# Mutating an antibody against an AraC-type domain

The target is an AraC-type arabinose-binding/dimerisation domain-containing protein from an Alphaproteobacteria bacterium, possibly just one domain of it. Its site consists mostly of strands and loops, with a little helix.

Target sequence: MERAAFEARVREQGFDEIVERAMPANEVNAMHAHDFDAQILIVAGQMTMRREFGEHVFHTGEICEITAGTLHEERAGPLGATYVAGRRRRIMAAQ

Starting antibody Fv: VH: EVKLHQSGAELVNPGASVKISCKAPGYHFKLTLMEWVKQRPGHGLEWIGEIFPGKGLVNYNEKFKDKATFTADTSSNTAYMQLSSLTSDDSAVYYCAKLQAGYWGQGTTVTVSS VL: DIELTQSPSSMYASLGERVTITCKASQDIGFYLNWFQQKPGKSPKTLIYHASNLLDGVPSRFSGSGSGQDYSLIISSLEFEDMGIYYCLQYFIIPETFGGGTKLELK

Predicted starting complex, target first:
Amino acid sequence: MERAAFEARVREQGFDEIVERAMPANEVNAMHAHDFDAQILIVAGQMTMRREFGEHVFHTGEICEITAGTLHEERAGPLGATYVAGRRRRIMAAQ
Amino acid sequence: EVKLHQSGAELVNPGASVKISCKAPGYHFKLTLMEWVKQRPGHGLEWIGEIFPGKGLVNYNEKFKDKATFTADTSSNTAYMQLSSLTSDDSAVYYCAKLQAGYWGQGTTVTVSS
Amino acid sequence: DIELTQSPSSMYASLGERVTITCKASQDIGFYLNWFQQKPGKSPKTLIYHASNLLDGVPSRFSGSGSGQDYSLIISSLEFEDMGIYYCLQYFIIPETFGGGTKLELK
């Protein structure tokens, strides 16, 4: 998916905070969790996402989703990883 | 191996309260969330809500906000759900779960007598 | 709340048959959908995360597909141990909601 299309889509879904990060080759963000939902587009390189239930490699143009409170570890590939993330608080349906 | 261990079956009178426990293994309890799910005989599954034990943040399904109360004890890695003002509609199997991690408790059967 | 409609509500299938179970959401849920299997007297077991990702230890005959409002669970070649009830769950917006279930029985 193209970056501009990704950003537009995730904003429509309530992911109003957009952040960008570049991870150097083989960098590991150790197992952690956060209190927000995230969608992450890989814009360069690749990233391995390891969760409690398994791991998955995400290549350029692929999207990873992490729900609030979910343990995960991120590992950049041998050429690093650059990504754009949309973040949101958990959205309650209007009552 | 990650296992969620719930307290045993409860037989209770209408109007009473019950408190179900869910013990999680490991030190990650404070970093993650715990969710609660209701399953009635012959019915589907209903999400009751969630608690973030380390943050003290709770989100309730509106249908259950006056029925369920979530608490947690991070020193014992235990989450709790209290159900109040019990009626026959509250007779069900209740699960604690980490739905996005694929972990489920074994279930706790609550039976509200007549 | 987002409603999930599963089809069929029940079905009979033969060993080795390809089985497809569908889940339709009342709005676009952006792949925020999991699939569970529940056998009698047991807790549910997660099969598929985020529409199409197979959890570790789940047989490769299971797969998930779909987008937007329309999602499917596929068993490529039915085995005896696959009998049970299958549920979809959306987690795009809270309250999270489950489909009504699909009971799969051996023909």

All structures and changes in binding here come from computation, not measurement. Numbering is sequential along each chain. Antibody residues are marked VH or VL, and unmarked residues are the target's. Each mutant is built on, and compared with, the best design so far.

## VH N59->Q and VL I94->E

VH N59 grazes M92. VL I94 rests on R90 and M92 and makes backbone hydrogen bonds with I91 and A93. Is this mutant predicted to bind worse than the starting design?

Yes, it is worse, and is dropped. VH Q59 packs against M92. VL E94 forms a salt bridge with R90 but loses M92 and the backbone bonds, a loss the new charge pair may not repay.

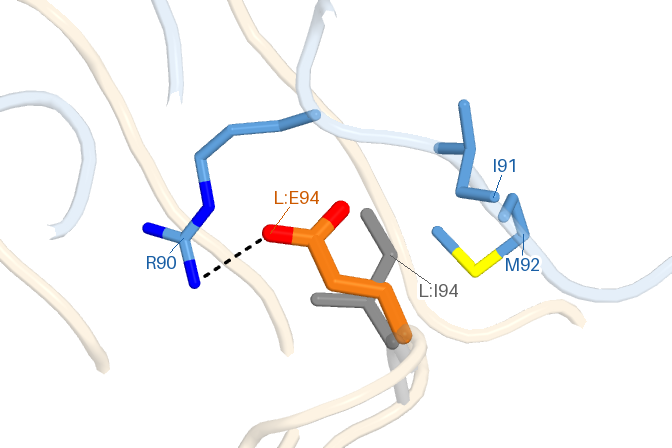
VL I94->E beside R90, I91 and M92, with the old side chain gray, the new one orange and target residues blue. Dashes in these pictures mark polar contacts in a single prediction; the description keeps to bonds found in a majority of the models.

## VH Y103->W and VL H50->M

VH Y103 touches E52 and hydrogen-bonds to its backbone, while VL H50 lies against E65. Could these mutations cost the antibody some grip?

No, the predicted grip tightens, and both are carried forward. VH W103 keeps E52 without the hydrogen bond, and VL M50 reaches C64 as well as E65. Flexible methionine may fit this strand better, though either mutation could be responsible.

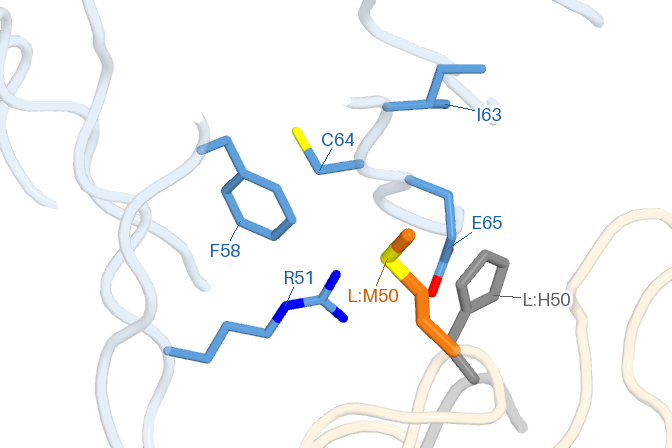
VL H50->M near F58, C64 and E65.

## VH E35->M and VL I94->F

VH E35 has no lasting target contact, while VL I94 lies along R90 to A93. Is this pair neutral for binding?

No, it is predicted to be detrimental, and is discarded. VH M35 also finds no partner, VL F94 retains only R90, and the antibody shifts. The ring may be too bulky for this loop.

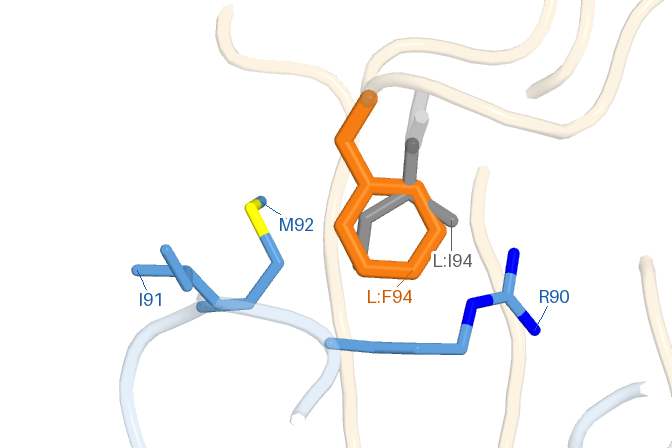
VL I94->F near R90, I91 and M92, with the old binder overlaid on the new pose.

## VL L55->F and VL D56->Y

Both original residues touch F53. VL D56 also bonds to its backbone and meets G54. Do two aromatic replacements undermine the best design so far?

Yes, they undermine predicted binding, and neither stays. The rings keep the same partners, while VH W103 loses E52. The contacts offer no clear explanation.

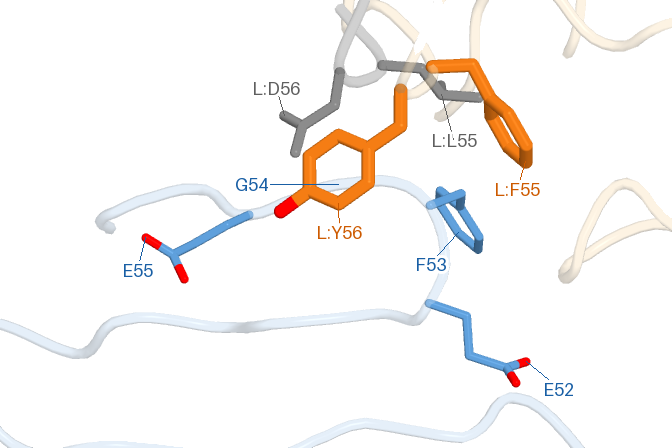
VL L55->F and VL D56->Y around F53 and G54.

## VL L55->N and VL I93->Y

VL L55 sits against F53, and VL I93 against M92 and A93. Is this mutant expected to bind worse than the best design so far?

Yes, far worse, so it is dropped. VL Y93 adds I91, but VL N55 scarcely reaches F53, and VL Y32 loses Q39. Poorer cover of the F53 ring may contribute.

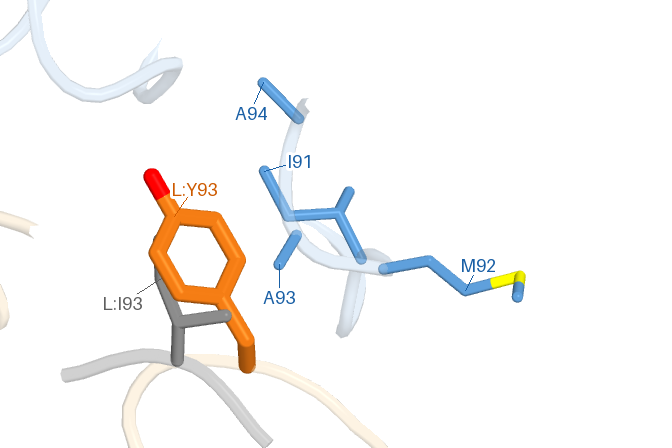
VL I93->Y beside I91, M92 and A93.

## VL Y49->K and VL D56->E

Framework residue VL Y49 touches R51 and F53, while VL D56 contacts F53 and G54. Could these mutations loosen the antibody's hold?

Yes, the modelled hold loosens, and both are discarded. VL K49 keeps F53 but leaves R51, perhaps through charge repulsion. VL E56 only brushes F53, without the backbone bond.

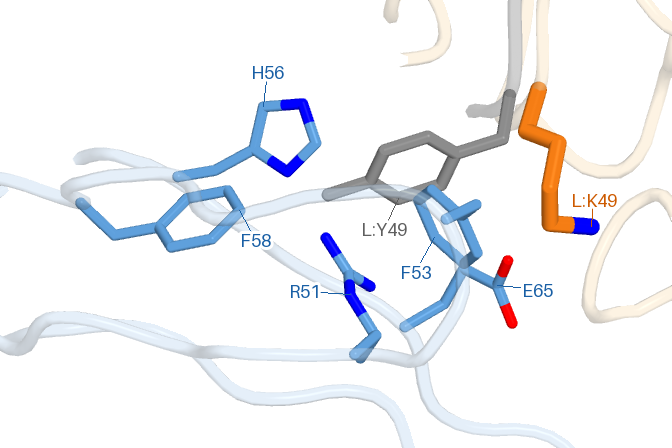
VL Y49->K near R51, F53 and H56.

## VL L55->H and VL I93->G

VL L55 covers F53, and VL I93, in CDR-L3, meets M92 and A93. Is replacing them a neutral change?

No, it is predicted to be highly detrimental, and the mutant is dropped. VL H55 still covers F53, but VL G93 has no stable contact and the pose moves. Glycine removes a hydrophobic side chain and may slacken the loop.

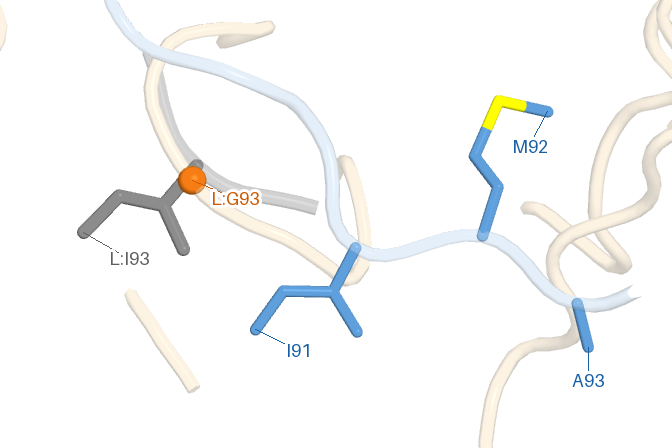
VL I93->G beside I91, M92 and A93.

## VH H28->K, VH N59->Q and VL Y32->H

VH H28 touches L71, and VH N59 skims R90 and M92. VL Y32 hydrogen-bonds to Q39 and touches E65. Do these mutations undermine the existing fit?

No, they build on it in the prediction, and all three are kept. VH K28 retains L71 and bonds to the M31 backbone, VH Q59 bonds to the M92 backbone, and VL H32 rests on Q39. Longer polar side chains may reach the backbone more easily, though no mutation is tested alone.

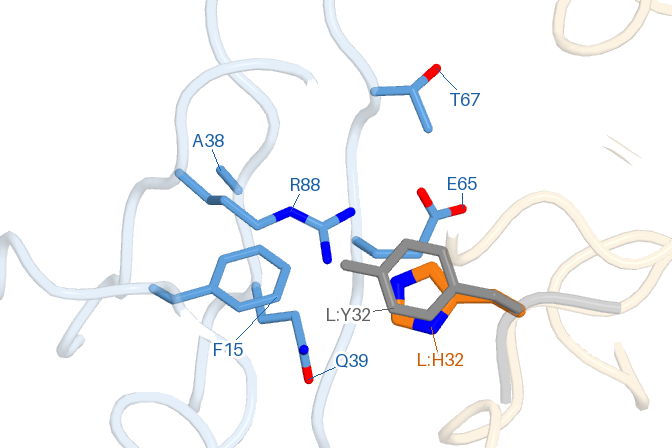
VL Y32->H near Q39, E65 and T67.

## VH L33->S, VH E50->Q and VL D28->Y

VH L33 touches G69 and R90. VH E50 forms a salt bridge with R90, as VL D28 does with R9. Is this mutant a poorer binder?

Yes, it is predicted to be far poorer, and is set aside. VH S33 makes a backbone bond with G69 and VL Y28 bonds to Q13, but VH Q50 loses contact. These hydrogen bonds probably cannot replace the salt bridges.

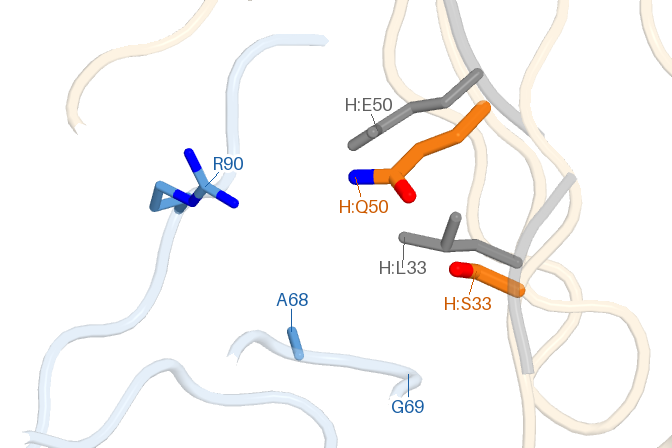
VH L33->S and VH E50->Q near A68, G69 and R90.

## VL Y49->S and VL L55->H

VL Y49 now touches R51 and F53 and hydrogen-bonds to H56, while VL L55 meets F53. Could this pair cost some grip?

No, the computed grip tightens, and both are carried forward. Both new residues touch F53, and VL N53 gains a hydrogen bond to R51, perhaps because serine leaves room. VL H55 is tolerated here, hinting that VL I93->G drove the earlier loss.

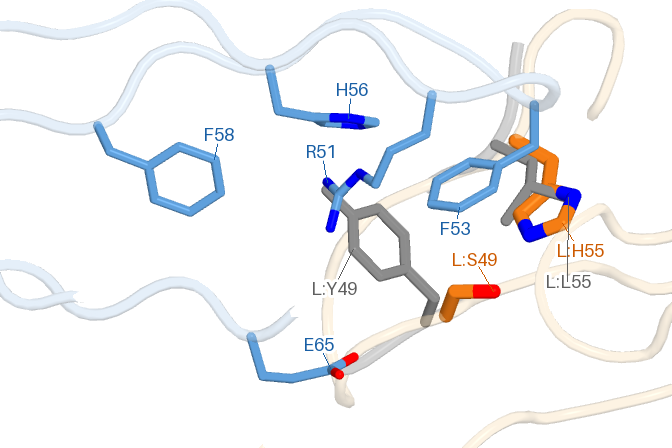
VL Y49->S and VL L55->H around R51, F53 and H56.

## VH Q100->F, VL M50->D and VL I94->L

VH Q100 grazes F53, T67 and T70. VL M50 covers F58, C64 and E65, and VL I94 meets R90 and I91. Are these mutations neutral together?

No, predicted binding suffers, and none is kept. VH F100 packs against T67 and T70, and VL L94 adds M92 and backbone bonds. VL D50 pairs with R51 but sits near negatively charged E65. That repulsion and the lost methionine packing may outweigh the gains.

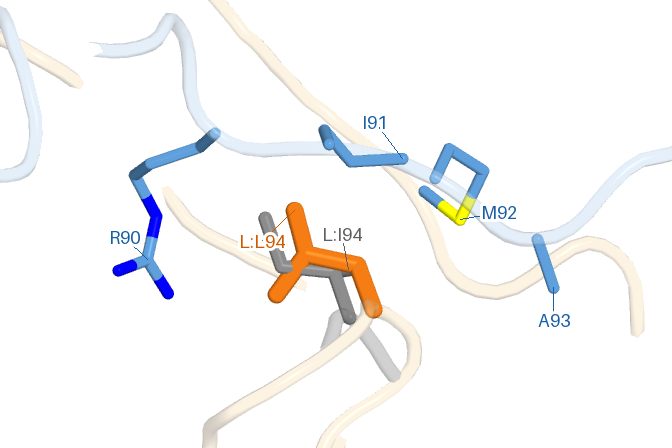
VL I94->L along R90, I91, M92 and A93.

## VL L54->Y and VL Y91->R

The VL L54 backbone bonds to H56. VL Y91 hydrogen-bonds to E65 and lies against T67. Does this pair undermine the best design so far?

Yes, predicted binding falls sharply, and the pair is dropped. VL Y54 keeps the backbone bond. VL R91 bonds to T67 but loses E65 and brings positive charge near R90, a likely source of harm.

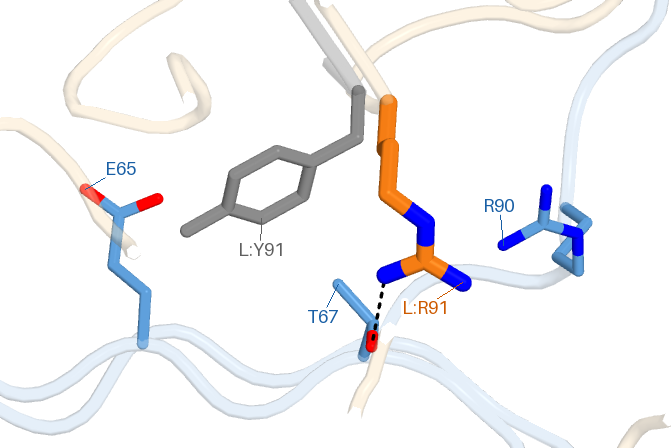
VL Y91->R among E65, T67 and R90.

## VH L33->N, VH E50->F and VL F92->V

VH L33 and VH E50 both engage R90. VL F92 rests on Q13 and F15, and its backbone bonds to R88. Does this mutant bind less well?

Yes, far less well by prediction, and it is discarded. The antibody cannot be placed reliably, so its new contacts are unknown. Removing an acidic partner of R90 and shrinking the ring at VL 92 are plausible causes.

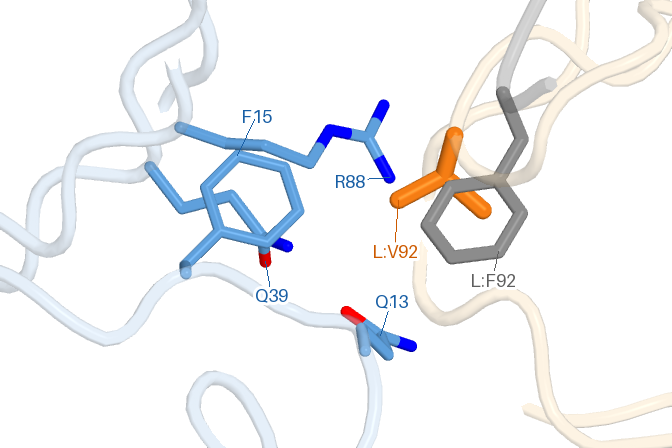
VL F92->V with Q13, F15 and R88.

## VH Q59->N and VL M50->H

VH Q59 bonds to the M92 backbone, and VL M50 spans F58, C64 and E65. Could restoring the starting residues weaken the grip?

Yes, the modelled grip loosens greatly, so neither is restored. The pose shifts, with VH N59 bonding to the I91 and M92 backbones and VL H50 moving to R51 and F53. Losing methionine's fit along the strand may again matter.

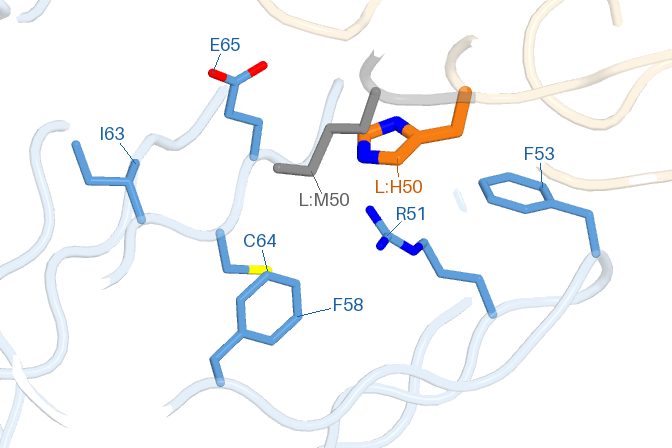
VL M50->H near R51, F53, F58, C64 and E65.

## VL S49->Y and VL N53->R

VL S49 touches F53, while VL N53 bonds to R51 and lies against H56. Is this change neutral for binding?

No, it is computed to be very detrimental, and is dropped. VL Y49 keeps F53, but VL R53 bonds to H56 instead of R51, and VL L54 loses its bond to H56. Two larger side chains may crowd this patch.

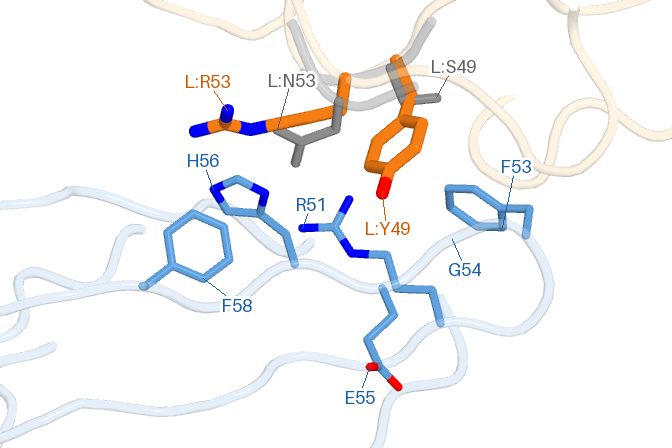
VL S49->Y and VL N53->R around R51, F53 and H56.

## VH Q59->N, VL G30->A and VL Y91->N

VH Q59 holds M92, VL G30 brushes R9, and VL Y91 engages E65 and T67. Do these mutations undermine the interface?

Yes, predicted binding is much weaker, and none stays. All three new residues make only glancing contact. The shorter side chains at VH 59 and VL 91 probably struggle to reach M92 and E65 in this pose.

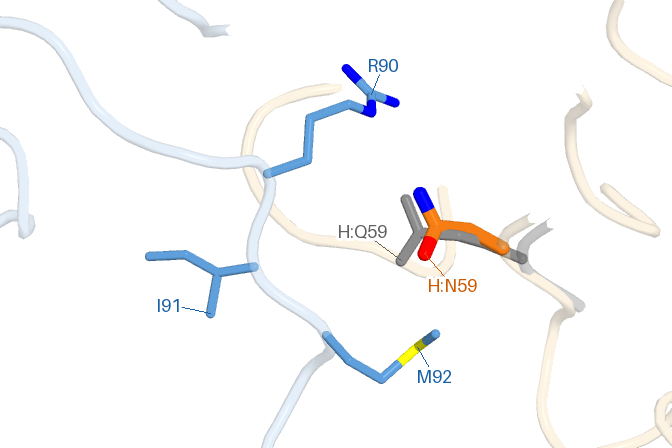
VH Q59->N beside R90, I91 and M92.

## VL S49->D and VL I94->F

VL S49 meets F53, and VL I94 lies against R90 and I91. Is this mutant expected to bind worse than the best design so far?

Yes, far worse, and it is set aside. VL D49 trades F53 for a salt bridge with R51, and VL F94 again keeps only R90. Lost packing at either position could be responsible.

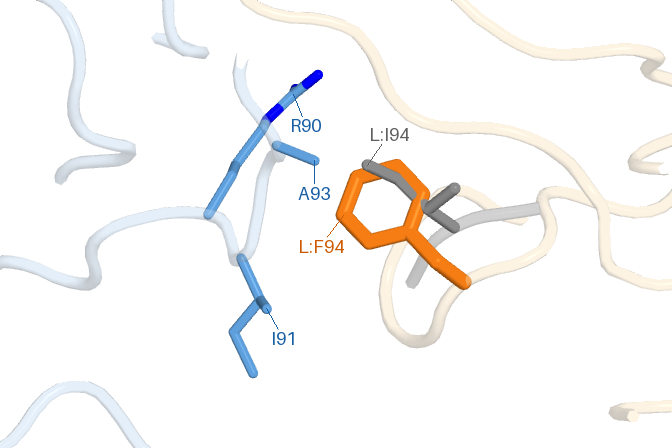
VL I94->F near R90, I91 and A93.

## VL H32->Y, VL S49->I and VL F92->T

VL H32 touches Q39 and E65, VL S49 touches F53, and VL F92 covers Q13 and F15. Could these mutations cost some grip?

Yes, the predicted grip loosens greatly, and they are discarded. No dependable pose emerges to explain why. Both mutants lacking VL F92 end this way, suggesting that its ring matters, though both carry other mutations.

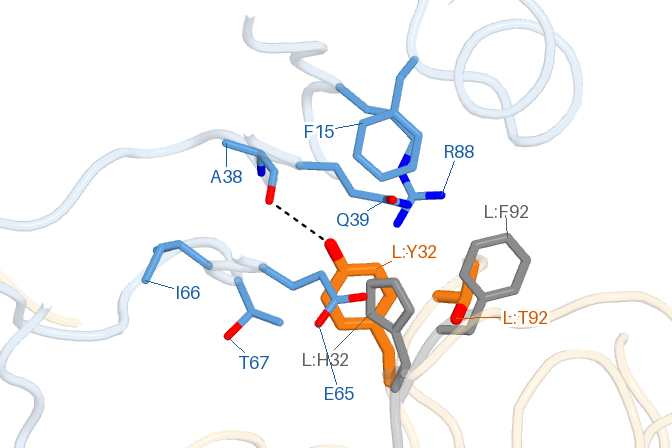
VL H32->Y and VL F92->T with F15, Q39, E65 and R88.

## What this target wants

The best design overall carries VH H28->K, VH N59->Q, VH Y103->W, VL Y32->H, VL Y49->S, VL H50->M and VL L55->H. It is predicted to bind far better than the start, with a confidently modelled interface.

Final sequence: VH: EVKLHQSGAELVNPGASVKISCKAPGYKFKLTLMEWVKQRPGHGLEWIGEIFPGKGLVQYNEKFKDKATFTADTSSNTAYMQLSSLTSDDSAVYYCAKLQAGWWGQGTTVTVSS VL: DIELTQSPSSMYASLGERVTITCKASQDIGFHLNWFQQKPGKSPKTLISMASNLHDGVPSRFSGSGSGQDYSLIISSLEFEDMGIYYCLQYFIIPETFGGGTKLELK

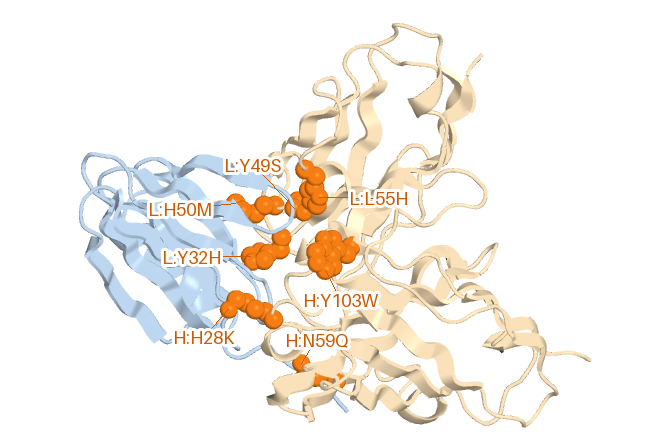
The final complex, with the target pale blue, the binder pale orange and side chains that differ from the start as orange spheres.

Because the mutations come in groups, preferences at single positions are inferences. The predictions favor acids around R90, supplied by VH E35, VH E50 and VL E96, with further salt bridges from VL D28 to R9 and VH K55 to D35. In CDR-L3, they favor VL Y91 against E65 and T67, aromatic VL F92 against Q13 and F15, and isoleucines at VL 93 and VL 94.

Across the strands, they favor flexible, hydrophobic VL M50. Around F53 and R51, they favor small VL S49 together with VL H55, retaining VL N53 and VL D56. VH Q59 reaches the M92 backbone, VH K28 lies on L71, VH W103 on E52, and VL H32 on Q39.

They disfavor adding like charges beside R90 or E65, removing the acid at VH 50, shrinking the CDR-L3 aromatics, and placing rings at VL 93 or VL 94. They also disfavor trading existing packing for a new salt bridge.